Student: The target is a VOC domain-containing protein from Bacteria.
Target sequence: MYLESWQKNYRFMGECHVIGLRHTGIYVKNLEEMIYFYRELFDLKVVVRQQEKGVYTDTIFNERNVDIQVCKLEFKNRTMIELIQFAHTDALPDWSEKIYRCGKMHIAVTVDSAMEIYHKLKERNCVVLSEPCDSPDGKARVFFARDPEGNYLELVEEL
Starting binder, a nanobody: QVQLQESGGGLVQAGGSLRLSCAASGRTSSIFYVGWFRQAPGKEREFVAAIDWRYGRTYDADSVKGRFAISRDNAKNTVYLQMNSLKPEDTAVYYCAAQVDVYETEDPDDYNYWGQGTQVTVSS

A model of the two together, with the target as the first chain:
């Protein structure tokens, strides 16, 4: 115990370890609609909802008068999406951005049925880039779509 | 900005059935979920069932699964709770509630608008 504690202390003082991916943040225009979308599409749990403002928030964004509404949505495996709405921006979703543009990101989600999620997205009038397609190695059925504000999603069914 | 009116409560024999109605008015387009909650004397308000206002996914408490069914009539802005195989322990005031800020469906503190409640009494 005491020797292990010493070794832990030396490692901590001399090393920094990344523990894991904490969440993926998405900036949204209409928070309530986007919480509803993700919650219903992926059966996520709302685990945090809060307003954040003040000196701490201004400091971490390096901005003045930051006022955000934040929602964290949790998958069954405890990974999270964080939705953030800034109170003082007129920013609009940018539908002109293509999936292949440098700096553009997507979120990949493993689903039980790619075809079922595809139909749910169509019901919600979301853009889908293709019907679900089987990978050449036969191990996955995949398609891409855009959420209601144009962010890219990759839907993956493992075969 | 949303008003909810329950109806359909009453006295029923154990094993019987009852259908509750919740009529929504006002800014009903702002609703994401409608839920039914119940409160027996001396007990806390308990989740019964909820429905996705727009797409119809339902949520049921374990205590009522298979016996109660929530549904929505889109044309009438009305949500129903069909209660079958009623038991004396289902005796309570039943409340309809609407959620316009999206949270979980099972916590009464997360609902913004509430009806007045309707009494359901199940005799043995």
């Amino acid at each position: 115990m005491y020797l292990e504690s010493w070794q832990k202390n030396y490692r901590f003082m001399g090393e920094c370890h990344v523990i894991g991916l904490r969440h993926t943040g998405i900036y949204v225009k209409n928070l309530e609609e986007m919480i509803y979308f993700y919650r219903e599409l992926f059966d996520l749990k709302v685990v945090v909802r809060q307003q954040e403002k003040g000196v701490y928030t201004d400091t971490i964004f390096n901005e003045r008068n930051v006022d955000i509404q934040v929602c964290k949505l949790e998958f069954k495996n405890r990974t999270m999406i964080e939705l953030i709405q800034f109170a003082h921006t007129d920013a609009l979703p940018d539908w002109s951005e293509k999936i292949y543009r440098c700096g553009k990101m997507h979120i990949a989600v493993t689903v039980d049925s790619a075809m079922e999620i595809y139909h749910k997205l169509k019901e919600r009038n979301c853009v889908v880039l293709s019907e679900p397609c089987d990978s050449p190695d036969g191990k996955a059925r995949v398609f891409f779509a855009r959420d209601p504000e144009g962010n890219y999603l990759e839907l993956v069914e493992e075969l | 900005q949303v008003q909810l009116q329950e109806s359909g409560g009453g006295l029923v024999q154990a094993g019987g059935s009852l259908r509750l109605s919740c009529a929504a008015s006002g800014r009903t387009s702002s609703i994401f979920y409608v839920g039914w909650f119940r409160q027996a004397p001396g007990k806390e308000r308990e989740f019964v069932a909820a429905i996705d206002w727009r797409y119809g996914r339902t949520y049921d408490a374990d205590s009522v699964k298979g016996r109660f069914a929530i549904s929505r009539d889109n044309a009438k802005n009305t949500v129903y709770l069909q209660m079958n195989s009623l038991k004396p322990e289902d005796t309570a005031v039943y409340y309809c509630a609407a959620q316009v800020d999206v949270y979980e469906t099972e916590d009464p503190d997360d609902y913004n608008y509430w009806g007045q409640g309707t009494q359901v009494t199940v005799s043995s």
These binding calls come out of structure prediction; nobody has measured them.

Student: Numbering runs sequentially along each chain. The first change is p.Tyr33Val, in the binder's CDR1. Tyr33 lies against the target's Tyr36 and Glu40 and hydrogen-bonds to the target's Arg39 and Glu40. Claim: the p.Tyr33Val mutant is a better binder than the working design. Agree or disagree?

Tutor: Disagree; it is predicted to bind far worse. The model no longer finds a placement it trusts, so there are no new contacts to read. Valine is small and has neither an aromatic ring nor a hydroxyl, so it probably can't replace either the packing or the hydrogen bonds. The starting sequence remains the working design.

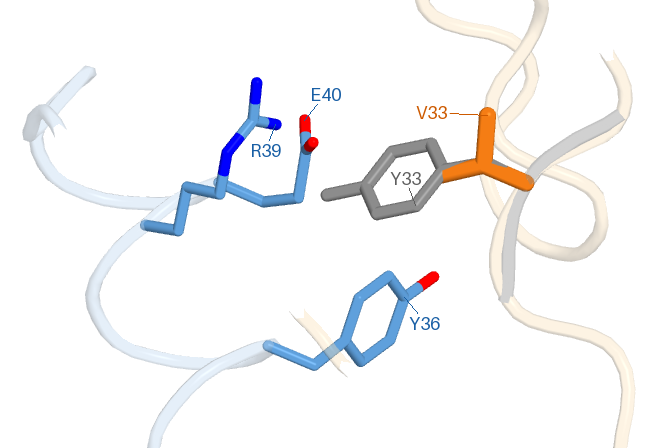
Close-up of p.Tyr33Val laid onto the earlier design's pose, with the old side chain gray, the new one orange, and the target's Tyr36, Arg39 and Glu40 blue. Throughout, dashed lines are the polar contacts of just the one model drawn; a bond that most other predictions lack is treated as absent in the text.

Student: Now p.Tyr33Phe, at the same CDR1 position. The ring stays and only the hydroxyl goes, so the packing on the target's Tyr36 and Glu40 could survive while the side chain's hydrogen bonds to Arg39 and Glu40 could not. We are deciding which designs to keep, so should this mutant bind the target worse than the working design?

Tutor: Yes, far worse, according to the prediction. Again no reliable pose emerges. Since phenylalanine differs from tyrosine only by the hydroxyl, the likely reason is the loss of polar contact with Arg39 and Glu40. A ring alone does not seem to be enough here. The working design is unchanged.

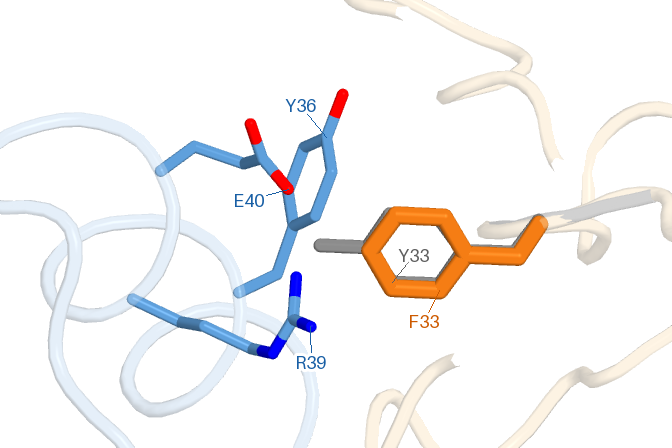
Close-up of p.Tyr33Phe laid onto the earlier design's pose, with the target's Tyr36, Arg39 and Glu40.

Student: Let's move to CDR3 and p.Glu104Trp. Glu104 forms a salt bridge with the target's Arg39, rests against Lys45, and uses its side chain to hydrogen-bond to the backbone of Val46. What consequence does the change have for binding to the target?

Tutor: Binding is predicted to become much weaker, with no dependable placement of the binder. Tryptophan is large and uncharged, so it can't form a salt bridge with Arg39, and that is the probable cost. The mutant is dropped, and Glu104 stays.

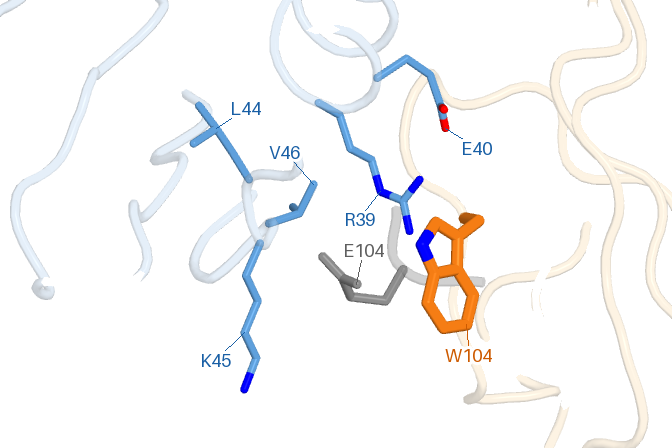
Close-up of p.Glu104Trp laid onto the earlier design's pose, with the target's Arg39, Glu40, Leu44, Lys45 and Val46.

Student: Back in CDR1, the change is p.Phe32Tyr. Phe32 sits against the target's Glu32, Glu33 and Tyr36, and this time a hydroxyl is added rather than removed. Claim: this mutant is a better binder than the working design. Agree or disagree?

Tutor: Agree, it is predicted to bind better. Tyr32 keeps all the packing of Phe32 and gains a hydrogen bond to the target's Glu33. That extra polar contact, made without giving up the ring, plausibly explains the gain. The mutant becomes the working design, so Tyr32 is carried forward.

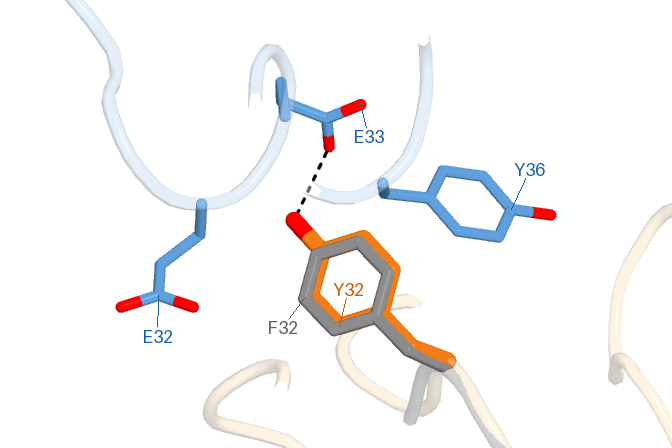
Close-up of p.Phe32Tyr, with the target's Glu32, Glu33 and Tyr36.

Student: Two changes come together now: p.Tyr32Met in CDR1 and p.Tyr103Thr in CDR3. Tyr32 has the contacts you just described, and Tyr103 lies against the target's Arg49. Should we expect this mutant to bind worse than the working design?

Tutor: Yes, far worse, by the prediction, and the pose can't be trusted. Methionine lacks the ring and hydroxyl that Tyr32 offers to the glutamates and Tyr36, while threonine is much smaller than Tyr103. Either loss could matter, and this pair can't separate them. The working design keeps both tyrosines.

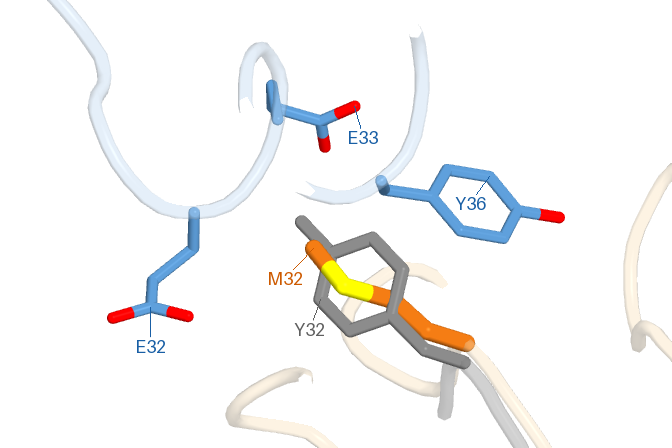
Close-up of p.Tyr32Met, with the target's Glu32, Glu33 and Tyr36.

Student: Another pair: p.Tyr33Lys in CDR1 and p.Asp101Tyr in CDR3. Tyr33 hydrogen-bonds to the target's Arg39 and Glu40, while Asp101 has its negative charge close to that of the target's Glu32. What consequence do they have for binding?

Tutor: Binding is predicted to become much weaker, and no convincing pose is left to inspect. Lysine could attract Glu40, but it has no ring and brings a positive charge near Arg39. That fits the earlier losses at position 33, though the share due to p.Asp101Tyr is unknown. Neither change is kept.

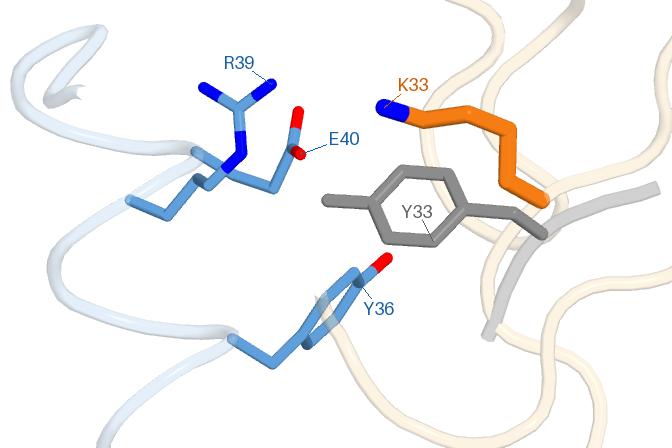
Close-up of p.Tyr33Lys, with the target's Tyr36, Arg39 and Glu40.

Student: Next come p.Tyr59Asn in CDR2 and p.Asp101Ser in CDR3. Tyr59 hydrogen-bonds to the target's Arg39 and Glu40, and Asp101 still faces the like charge of Glu32. Claim: this mutant is a better binder than the working design. Agree or disagree?

Tutor: Agree, it is predicted to bind better. Yet Asn59 has no lasting contact with the target, Ser101 only grazes Glu32 and Arg49, and the binder's Arg57 now lies near the like-charged Arg39. One plausible benefit is that serine removes a negative charge from beside Glu32. Still, the changes were made together, so neither can claim the gain. Both enter the working design.

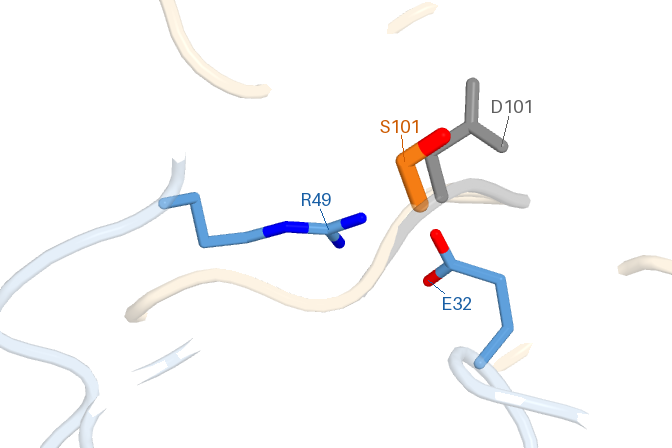
Close-up of p.Asp101Ser, with the target's Glu32 and Arg49.

Student: The new pair is p.Tyr55Phe in CDR2 and p.Glu104Asp in CDR3. In the working design, Tyr55 packs against the target's Tyr36, Glu123 and Arg124. Glu104 holds Arg39, Lys45 and the backbone of Val46, and aspartate would keep its charge on a shorter side chain. Should this mutant bind worse than the working design?

Tutor: Yes, worse, the prediction says, though not by the large margin seen with p.Glu104Trp. Oddly, Phe55 and Asp104 keep the contacts of the residues they replace, and the backbone of Tyr103 even gains a hydrogen bond to Arg39. The contacts therefore don't explain the drop. The working design stays as it was.

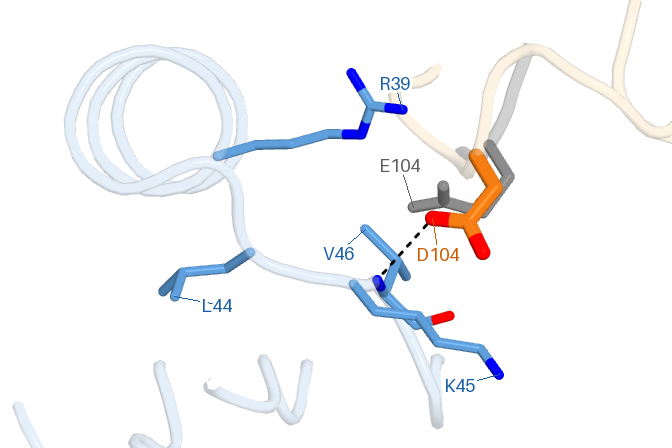
Close-up of p.Glu104Asp, with the target's Arg39, Leu44, Lys45 and Val46.

Student: Staying in CDR2, we have p.Arg54Phe with p.Tyr55Phe. Arg54 forms a salt bridge with the target's Glu33 and lies on Tyr36, next to Tyr55's patch on Tyr36, Glu123 and Arg124. What consequence does this have for binding?

Tutor: Binding is predicted to become much weaker, and the pose is lost. p.Tyr55Phe was also in the previous mutant, which fell less far, so suspicion leans towards position 54. There, phenylalanine can't supply the positive charge that pairs with Glu33. That remains an inference, because p.Arg54Phe isn't tested alone. Arg54 and Tyr55 both stay.

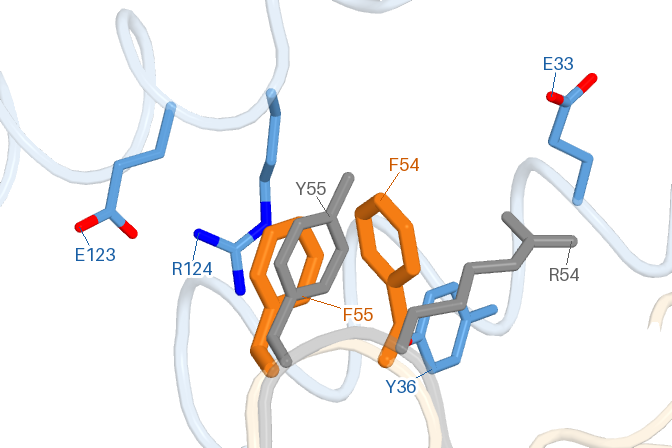
Close-up of p.Tyr55Phe and p.Arg54Phe, with the target's Glu33, Tyr36, Glu123 and Arg124.

Student: Now p.Asp52Ser in CDR2 and p.Ser101Met in CDR3. Asp52 hydrogen-bonds to the target's Tyr36 and packs on it and on Glu40, despite sharing Glu40's negative charge. Ser101 makes only slight contact with Glu32 and Arg49. Claim: this mutant is a better binder than the working design. Agree or disagree?

Tutor: Disagree; it is predicted to bind far worse, without a pose worth reading. Easing the charge clash with Glu40 evidently doesn't rescue it. Serine is smaller than aspartate and may hold Tyr36 less well, but methionine at 101 could equally be at fault. The working design is untouched.

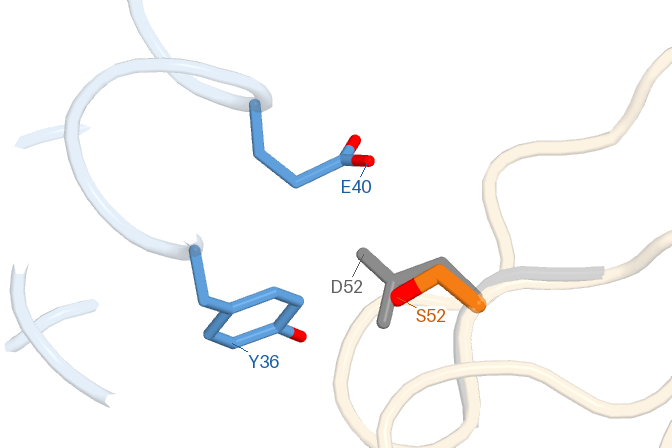
Close-up of p.Asp52Ser laid onto the earlier design's pose, with the target's Tyr36 and Glu40.

Student: The next two are p.Tyr32Asp in CDR1 and p.Val102Trp in CDR3. Tyr32 packs on the target's Glu32, Glu33 and Tyr36 and hydrogen-bonds to Glu33. Val102 nestles against Ile35 and Tyr36, while its backbone hydrogen-bonds to Glu32 and Arg49. Should this mutant bind worse than the working design?

Tutor: Yes, far worse, in the prediction, with no settled placement. Aspartate loses the ring and sets a negative charge beside two glutamates, which should repel it. Tryptophan is also far bulkier than valine, so the blame can't be divided. Tyr32 and Val102 remain.

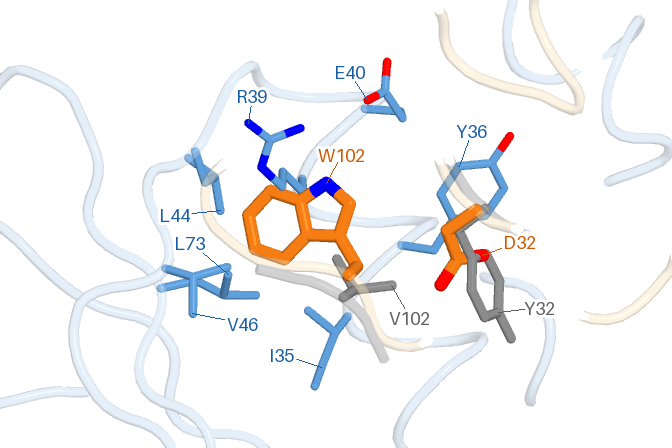
Close-up of p.Val102Trp and p.Tyr32Asp laid onto the earlier design's pose, with the target's Ile35, Tyr36, Arg39, Glu40, Leu44, Val46 and Leu73.

Student: Then p.Arg54Leu in CDR2 with p.Tyr103Leu in CDR3. Arg54 has its salt bridge with the target's Glu33 and its packing on Tyr36, and Tyr103 lies on Arg49. What consequence do these changes have for binding?

Tutor: Binding is predicted to become much weaker, and the pose is again unreliable. Leucine, like phenylalanine earlier, has no charge to pair with Glu33, which would account for a loss at position 54. The contribution of p.Tyr103Leu can't be separated. Neither change is adopted.

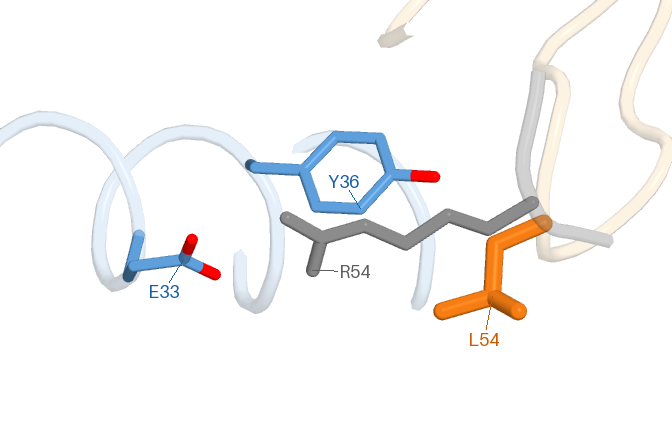
Close-up of p.Arg54Leu, with the target's Glu33 and Tyr36.

Student: p.Tyr32Met returns, now by itself, against the same CDR1 contacts with the target's Glu32, Glu33 and Tyr36. Claim: this mutant is a better binder than the working design. Agree or disagree?

Tutor: Disagree; it is predicted to bind far worse, and no firm pose is found. So methionine at 32 is damaging without any help from position 103. The starting design managed with phenylalanine here, which suggests that the aromatic ring is the main need and the hydroxyl an improvement on it. Tyr32 stays.

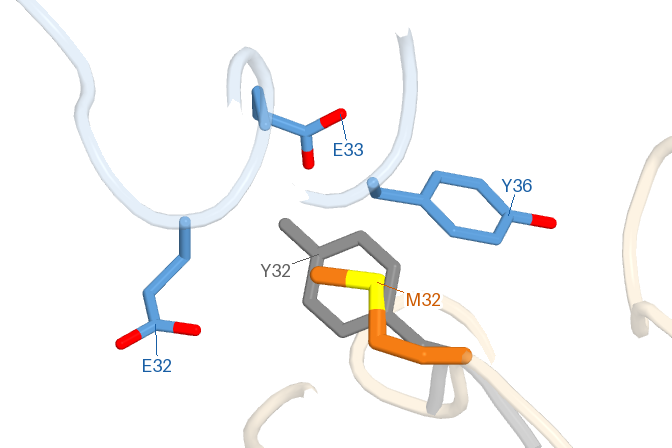
Close-up of p.Tyr32Met, with the target's Glu32, Glu33 and Tyr36.

Student: Two CDR3 changes follow: p.Tyr103Ser and p.Asn112Gln. Tyr103 packs on the target's Arg49, whereas Asn112 has no steady contact with the target. Should this mutant bind worse than the working design?

Tutor: No, it should bind better, by the prediction. Ser103 gives up the packing on Arg49, and its backbone now hydrogen-bonds to Arg39. Gln112, like Asn112, has no steady contact. The new hydrogen bond may help, but the contacts don't settle which change matters. Both join the working design.

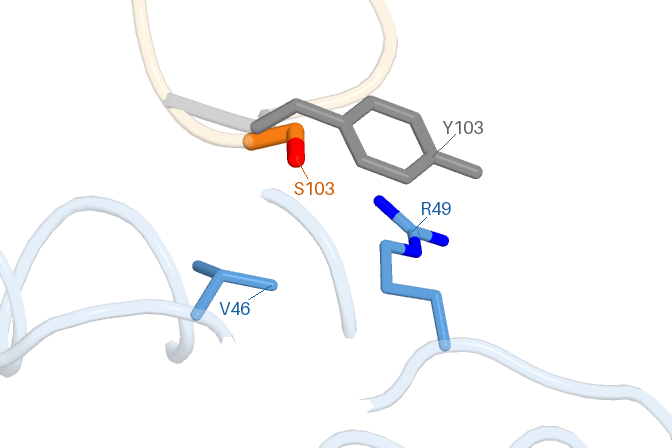
Close-up of p.Tyr103Ser, with the target's Val46 and Arg49.

Student: Consider p.Glu104Asp again, this time with p.Thr105Trp beside it in CDR3. Glu104 still has its salt bridge with the target's Arg39 and its hold on Lys45 and Val46, while Thr105 just brushes Arg39. What consequence does this pair have for binding?

Tutor: Binding is predicted to become weaker, though not drastically. Trp105 packs on Arg39, and Arg57 gains a salt bridge with the target's Asp43. Tyr33 and Asp52 also pick up packing, on Arg39 and Glu40. But Asp104 keeps only light contact with Arg39 and Val46, and its shorter side chain may be why. The new contacts don't appear to compensate, so the working design stands.

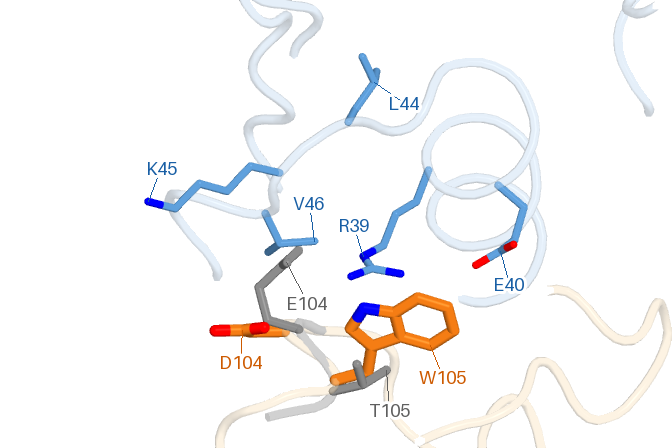
Close-up of p.Glu104Asp and p.Thr105Trp, with the target's Arg39, Glu40, Leu44, Lys45 and Val46.

Student: Which design finishes as the best?

Tutor: The working design, with p.Phe32Tyr, p.Tyr59Asn, p.Asp101Ser, p.Tyr103Ser and p.Asn112Gln. It is predicted to bind far better than the starting sequence.
Final binder: QVQLQESGGGLVQAGGSLRLSCAASGRTSSIYYVGWFRQAPGKEREFVAAIDWRYGRTNDADSVKGRFAISRDNAKNTVYLQMNSLKPEDTAVYYCAAQVSVSETEDPDDYQYWGQGTQVTVSS

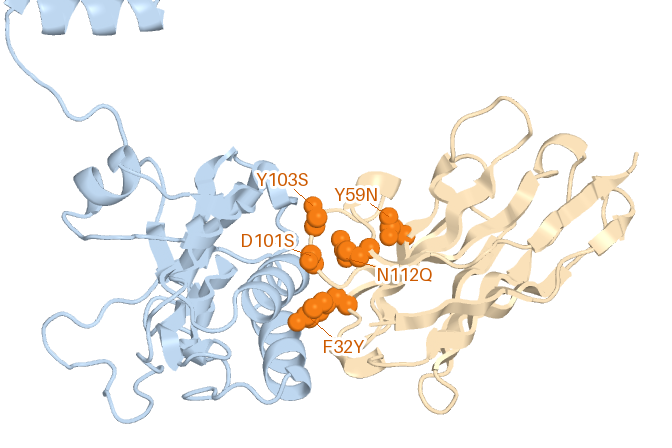
The whole final complex, with the target pale blue, the binder pale orange, and the side chains that differ from the start shown as orange spheres.

Student: So what does this target want from a binder?

Tutor: The predictions favor a binder that matches a helix rich in glutamate, with Tyr36 and Arg39 among its key residues, and the neighbouring strand residues Lys45 and Val46. Position 33 wants tyrosine, ring and hydroxyl together; valine and phenylalanine each fail alone. Position 32 wants an aromatic residue, preferably tyrosine, and methionine is to be avoided. Position 104 wants glutamate: tryptophan fails badly, and aspartate is in two weaker mutants, though never alone.

Other lessons are less certain because changes came in pairs. Arginine at 54 looks valuable for its charge opposite Glu33, and keeping Asp52 and Val102 is the cautious choice. Tyr59 and Tyr103 seem replaceable, at least by asparagine and serine in the combinations tried. Near Glu32 and Glu33, it seems wise to avoid adding negative charge, and serine at 101 is compatible with the best design.